# Side-chain swaps in a nanobody against a Maribacter response regulatory domain

The nanobody covers a strand of the target and the helices and loops on either side, a surface that mixes hydrophobic side chains, charges and exposed backbone. The target is a response regulatory domain-containing protein from Maribacter.

Target sequence: MSMNYQLLLIEDDPIFTFLLEKGIKSVELKGEISNFLNGLTAIDHLKNEFSRENNYVIFLDLNMPVMNGWEFMDEFEKLGNTDNCLLFVLTSSAYQQDLDKLKSMPLVTDFITKPITEYNLKGIKEVVEKKFEK

Starting nanobody: QVQLVESGGGMVQPGGSLRLSCAASGFIFLLFGMSWVRRAPGKGPEWVSYIFPLGRAKLYADSVKGRFTISRDNAKNTLYLQMNSLKPEDTALYYCARANFGIDEYDYWGQGTQVTVSS

Structure prediction before any mutation:
């Protein structure tokens, strides 16, 4: 059984993506990093490459061109069983209706208000290890 | 004005259990991760546990893993810490703290609730 994590960074802001990659490396969250600038390229990748033998950690921004994070989640849910996936939503929004919608979605592991911190990433690392290494 | 009010502390024998509560007001609770931090007699603050805004992702200090459970009720704006299998070294003043954006920073703290574990 593969212990190889696939880390999908789905975010259109290259500065945020750069900082997120540095943070992931700094806390030693191990895995293969793939960057996607919108939901469409990310979902196309998953439709072609998704495997139950892989473990996925997905960092998903809600606001992106072409296909936003909400649309991505709709398509992601259609892939079927996602027991091998952890989905962390990144948001800068304080709109209550967005937060209420996230609360209603069991496929969302949790969310993080931007900017993401090393503290957040240490927490994510522990969640990932607990989920996939037992 | 941000307020965090802890309760549920007390005296308990080793091996016992306690449930701490923290009532939050004056801010949108759902937007913030929350922590429990404790201060043992004569020592500085020790981080205990952290919970993400939805309450689905959680982090624990090694010293409490498997014994303590952090949770939150976002409808009631309340943070909880279930403490089982308590040890004398868990004796401390327990604080509820609101996580800030910075690493290892909290911008608001409660008054604390005392937990004493002794036979």
């Amino acid at each position: 059984m593969s212990m190889n994590y696939q880390l999908l960074l789905i975010e259109d802001d290259p500065i945020f993506t750069f900082l997120l990659e540095k943070g992931i490396k700094s806390v030693e969250l191990k895995g293969e990093i793939s960057n996607f600038l919108n939901g469409l390229t990310a979902i196309d990748h998953l439709k072609n490459e998704f495997s139950r033998e892989n473990n996925y950690v997905i960092f998903l921004d809600l606001n992106m061109p072409v296909m936003n994070g909400w649309e991505f989640m709709d398509e992601f849910e259609k892939l079927g069983n996602t027991d091998n996936c952890l989905l962390f939503v990144l948001t800068s929004s304080a709109y209550q209706q967005d937060l209420d919608k996230l609360k209603s979605m069991p496929l969302v592991t949790d969310f993080i208000t931007k900017p993401i911190t090393e503290y957040n990433l240490k927490g994510i690392k522990e969640v990932v290890e607990k989920k996939f290494e037992k | 004005q941000v307020q965090l009010v802890e309760s549920g502390g007390g005296m308990v024998q080793p091996g016992g259990s306690l449930r701490l509560s923290c009532a939050a007001s004056g801010f949108i609770f759902l937007l913030f991760g929350m922590s429990w931090v404790r201060r043992a007699p004569g020592k500085g603050p020790e981080w205990v546990s952290y919970i993400f805004p939805l309450g689905r992702a959680k982090l624990y200090a090694d010293s409490v893993k498997g014994r303590f459970t952090i949770s939150r009720d976002n409808a009631k704006n309340t943070l909880y810490l279930q403490m089982n299998s308590l040890k004398p070294e868990d004796t401390a003043l327990y604080y509820c703290a609101r996580a800030n954006f910075g690493i290892d920073e909290y911008d608001y703290w409660g008054q604390g609730t005392q937990v004493t574990v002794s036979s």

Numbering runs sequentially along each chain rather than by an antibody scheme. Every structure and binding outcome here is a computer prediction, not a measurement.

The binder's CDR2 lies against the target's Asp110, Phe111 and Ile112 and reaches the helix bearing Gly123 and Val127. CDR1 meets the target's Ala94 and Leu99, and CDR3 touches its Pro115. This nanobody is the first working design.

## Trial 1: Leu54His

Relative to the working design, Leu54His makes the nanobody a far poorer predicted binder. In CDR2, Leu54 rests against the target's Lys103, Asp110 and Phe111, with a backbone hydrogen bond to Asp110. The histidine variant cannot be placed reliably. A rigid, polar ring probably suits this partly greasy spot poorly, and leucine stays.

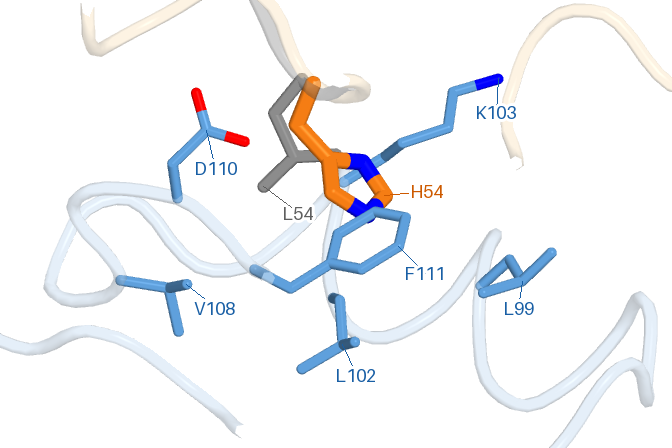
Leu54His near the target's Lys103, Asp110 and Phe111, with the old side chain gray, the new one orange and target residues blue. Here and below, any dashes link polar atoms that lie close in one sampled model; a bond that most other predictions lack is treated as absent in the text.

## Trial 2: Asp104Glu

If tested, Asp104Glu is expected to come out about level with the working design. Either acid at this CDR3 position only grazes the target's Tyr119, so the extra length seems to offer little. The binder's Phe52 loses contact with the target's Ile124 at no evident cost. Asp104 stays.

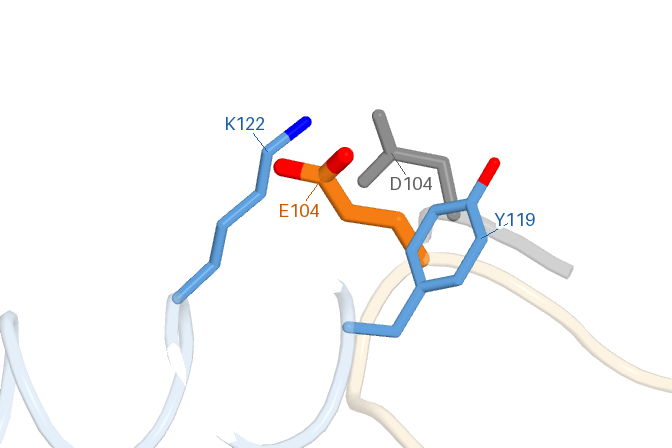
Asp104Glu beside the target's Tyr119 and Lys122.

## Trial 3: Gly102Ser

For Gly102Ser, we'd expect binding roughly on par with the working design's. The CDR3 glycine just brushes the target's Thr117, and serine finds no lasting partner. The loop appears to tolerate a small side chain here without using it, and the swap is not kept.

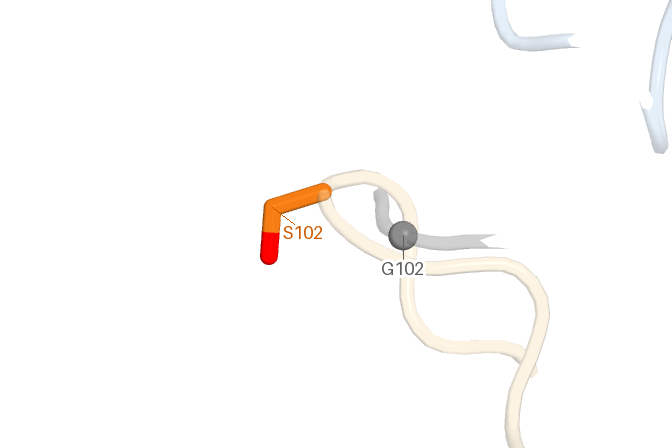
Gly102Ser, with no target residue near enough to draw.

## Trial 4: Gly55Thr

The predicted outcome of Gly55Thr is a loss in engagement of the target. Gly55 in CDR2 forms a backbone hydrogen bond to the target's Asp110, whereas the threonine variant has no dependable binding geometry. Glycine allows backbone angles that a branched residue resists, so threonine may distort this turn. Glycine is retained.

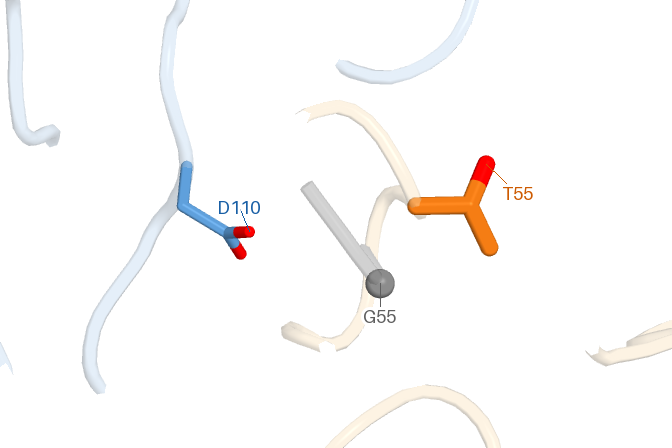
Gly55Thr next to the target's Asp110.

## Trial 5: Leu54Ile

With Leu54Ile applied, binding is predicted to go down. Leucine's fit against the target's Lys103, Asp110 and Phe111 gives way to an uncertain placement. Isoleucine matches leucine in size and greasiness but branches closer to the backbone, which suggests that shape matters here as well as hydrophobicity. The swap is dropped.

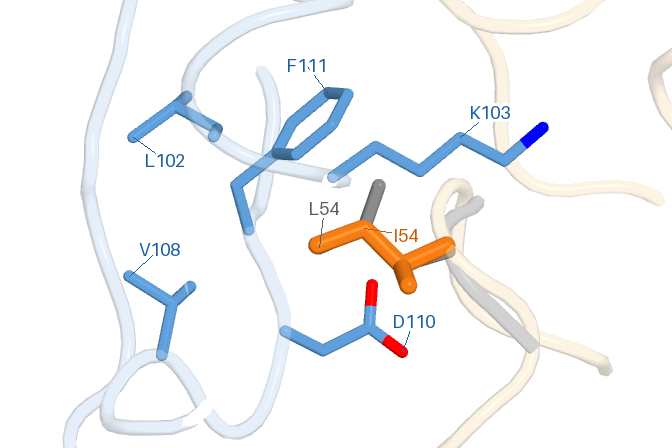
Leu54Ile among the target's Leu102, Lys103, Val108, Asp110 and Phe111.

## Trial 6: Ile103Glu

Predicted affinity after Ile103Glu stands far above that of the working design. The CDR3 isoleucine hardly reaches the target's Tyr119, while glutamate settles against it. Nearby, the binder's Phe101 gains contact with the target's Lys122 and Gly123.

Glutamate can lay its methylene groups against a ring while keeping its charge in water, and this may help seat CDR3 along the helix. Glu103 enters the working design.

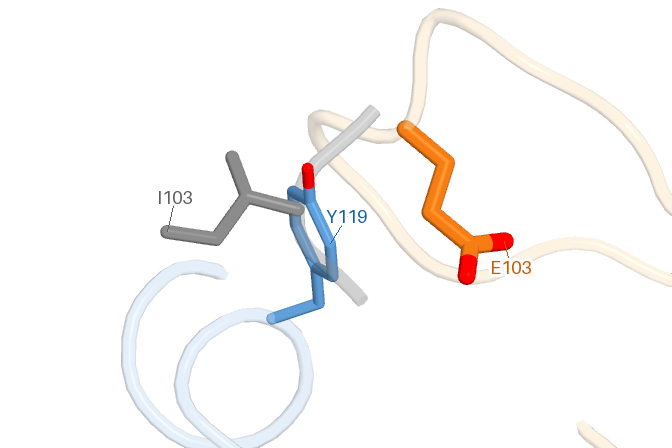
Ile103Glu beside the target's Tyr119.

## Trial 7: Arg56Met

Compared with the new working design, Arg56Met gives a far poorer binder in the prediction. Arg56 in CDR2 hydrogen-bonds to the backbone of the target's Lys103, Met105 and Val108, leans on Thr109, and bonds through its own backbone to Asp110. With methionine, no trustworthy complex emerges.

Methionine is long and flexible, but its side chain donates no hydrogen bonds, so the likely loss is arginine's hold on the target's carbonyl oxygens. Arg56 stays.

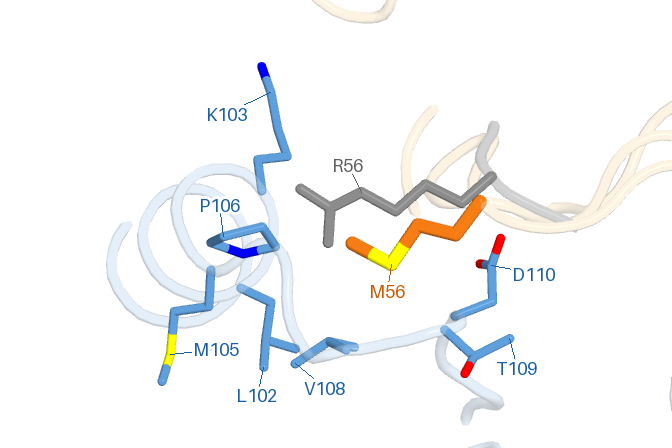
Arg56Met with the target's Lys103, Met105, Val108, Thr109 and Asp110.

## Trial 8: Leu54Gln

Leu54Gln is expected to come out far behind the working design. Leucine nestles against the target's Lys103, Asp110 and Phe111, but the glutamine variant's position is unresolved. An amide would probably give up water here without finding good replacement partners. Leucine remains.

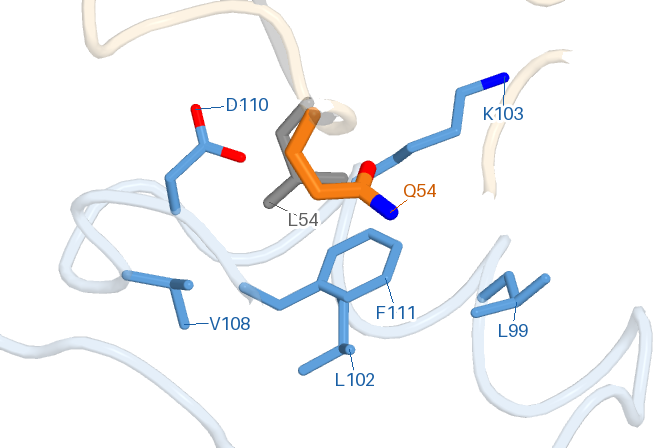
Leu54Gln near the target's Leu102, Lys103, Asp110 and Phe111.

## Trial 9: Phe52Ser

For Phe52Ser, we'd expect far weaker binding than the working design's. This CDR2 ring bridges the target's strand, at Asp110 and Ile112, and its helix, at Gly123, Ile124 and Val127. The serine variant has no convincing fit. Glycine leaves room on a helix face for a ring to lie close, and a small hydroxyl side chain presumably leaves that space empty. Phe52 is kept.

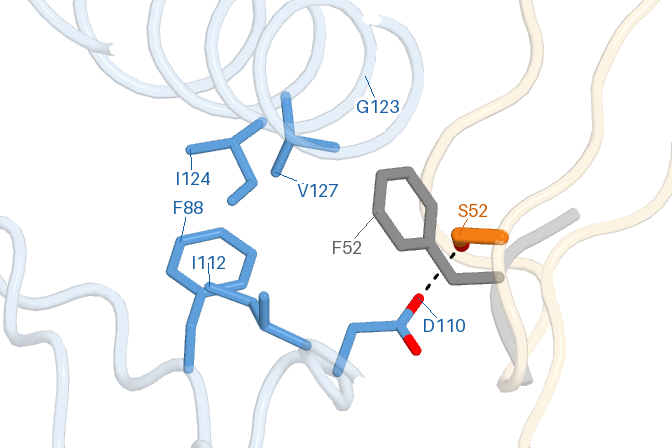
Phe52Ser facing the target's Asp110, Ile112, Gly123, Ile124 and Val127.

## Trial 10: Leu54Phe

The computed outcome of Leu54Phe is a loss in target engagement. Phenylalanine keeps leucine's contacts and backbone hydrogen bond, and also reaches the target's Leu102 and Val108. The binder's Tyr50 gains a hydrogen bond to the target's Asn120, while the binder's Phe52 and Leu59 newly touch Asn120 and Lys122, respectively.

However, the binder's Ala57 leaves the target's Val127, and the binder's Phe101 comes off Lys122 and Gly123. The larger ring may shift the whole nanobody, trading useful contacts for less useful ones. The swap is set aside.

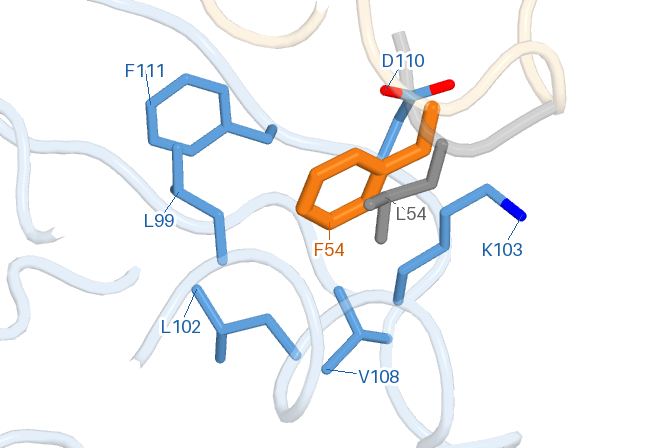
Leu54Phe among the target's Leu102, Lys103, Val108, Asp110 and Phe111.

## Trial 11: Glu103Leu

If Glu103Leu is applied, modelled binding goes down. Glutamate lies against the target's Tyr119, whereas leucine holds no consistent contact. Since isoleucine also does worse here, a branched hydrophobic side chain seems a poor substitute, though the contacts do not separate glutamate's charge from its reach. Glu103 stays.

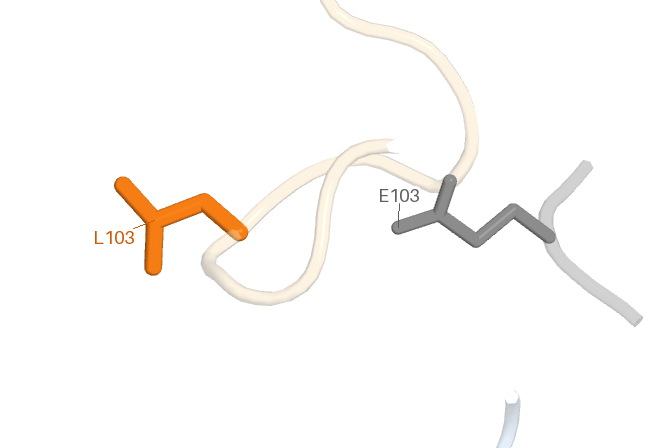
Glu103Leu, with no target residue within drawing range.

## Trial 12: Leu54Tyr

Computed affinity after Leu54Tyr stands far below that of the working design. Leucine's seat on the target's Lys103, Asp110 and Phe111 has no reliable counterpart in the variant. Tyrosine adds a hydroxyl to phenylalanine's bulk, so it may combine crowding with the cost of burying a polar group. Leucine is retained.

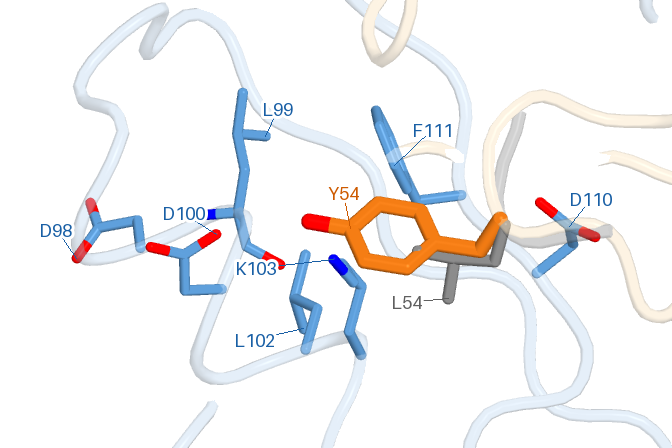
Leu54Tyr near the target's Leu99, Leu102, Lys103, Asp110 and Phe111.

## Trial 13: Phe52His

Against the working design, Phe52His is predicted to make a far poorer binder. Phenylalanine covers the target's Ile112, Gly123, Ile124 and Val127 beside Asp110, while histidine leaves the binding mode in doubt. Its ring is smaller and more polar, so flatness alone appears insufficient for this patch. The swap is dropped.

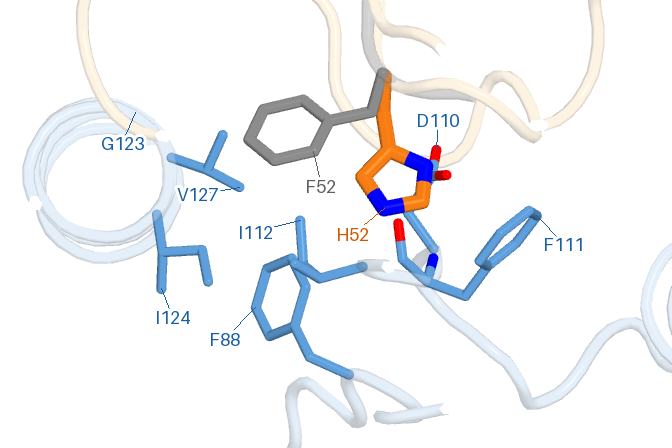
Phe52His facing the target's Phe88, Ile112, Gly123, Ile124 and Val127.

## Trial 14: Asn100Asp

If tested, Asn100Asp is expected to come out ahead of the working design. Both residues at this CDR3 position hydrogen-bond to the target's Asn120. Elsewhere, the binder's Leu31 loses touch with the target's Leu99.

The contacts alone do not explain the gain, but a carboxylate may accept a stronger hydrogen bond than an amide of nearly the same shape. Asp100 joins Glu103 in the working design.

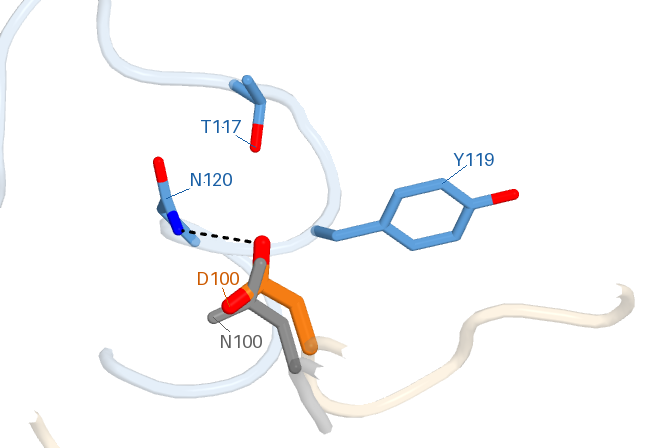
Asn100Asp beside the target's Thr117, Tyr119 and Asn120.

## Trial 15: Phe52Val

For Phe52Val, we'd expect binding far weaker than the working design's. The phenyl ring stretches from the target's Asp110 and Ile112 across to Val127, and with valine the complex is poorly defined. Valine is hydrophobic but probably too short to span the gap. Together with serine and histidine, it points to a need for both size and nonpolar surface. Phe52 stays.

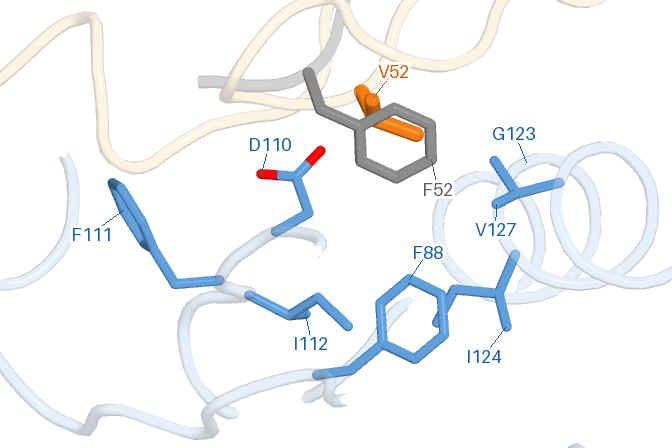
Phe52Val opposite the target's Asp110, Ile112, Gly123, Ile124 and Val127.

## Trial 16: Leu30Asn

The predicted outcome of Leu30Asn is essentially no change in engagement. In CDR1, leucine's contact with the target's Leu99 is replaced by a hydrogen bond from asparagine to the target's Gln96, while the binder's Leu31 takes up contact with Leu99. These changes plausibly cancel, and Leu30 is kept.

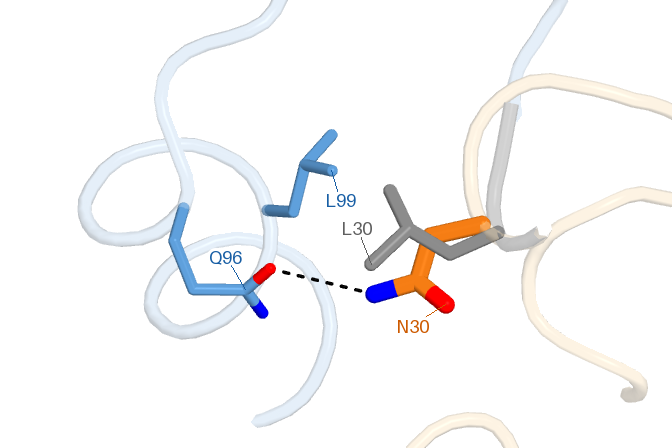
Leu30Asn near the target's Gln96 and Leu99.

## The design with Asn100Asp and Ile103Glu

The best design overall carries Asn100Asp and Ile103Glu, both in CDR3. It is predicted to bind far better than the starting nanobody, and its interface is modelled with confidence.

Final nanobody: QVQLVESGGGMVQPGGSLRLSCAASGFIFLLFGMSWVRRAPGKGPEWVSYIFPLGRAKLYADSVKGRFTISRDNAKNTLYLQMNSLKPEDTALYYCARADFGEDEYDYWGQGTQVTVSS

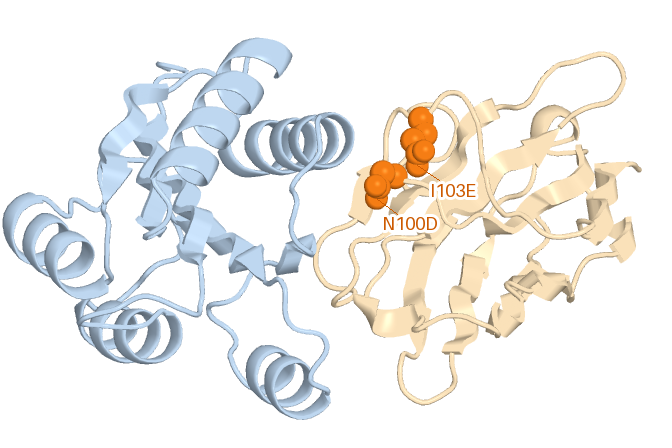
The whole final complex, with the target pale blue, the binder pale orange and the side chains from Asn100Asp and Ile103Glu as orange spheres.

The predictions favor an interface carried by the binder's CDR2. Position 52 suits a large nonpolar ring between the target's strand and helix, and position 54 suits leucine's particular shape. Glycine at 55 appears to preserve the turn whose backbone, from 54 to 57, bonds to the target's Asp110. Arginine at 56 supplies hydrogen bonds to exposed target backbone.

In CDR3, they favor aspartate at 100 against the target's Asn120 and glutamate at 103 against its Tyr119, with the binder's Phe101 lying along the same helix. Binder positions 30, 102 and 104 each tolerate the one alternative tried, without benefit.

The predictions argue against smaller or more polar residues at binder position 52, against polar, aromatic or differently branched ones at 54, and against threonine at 55, methionine at 56 and branched hydrophobic side chains at 103.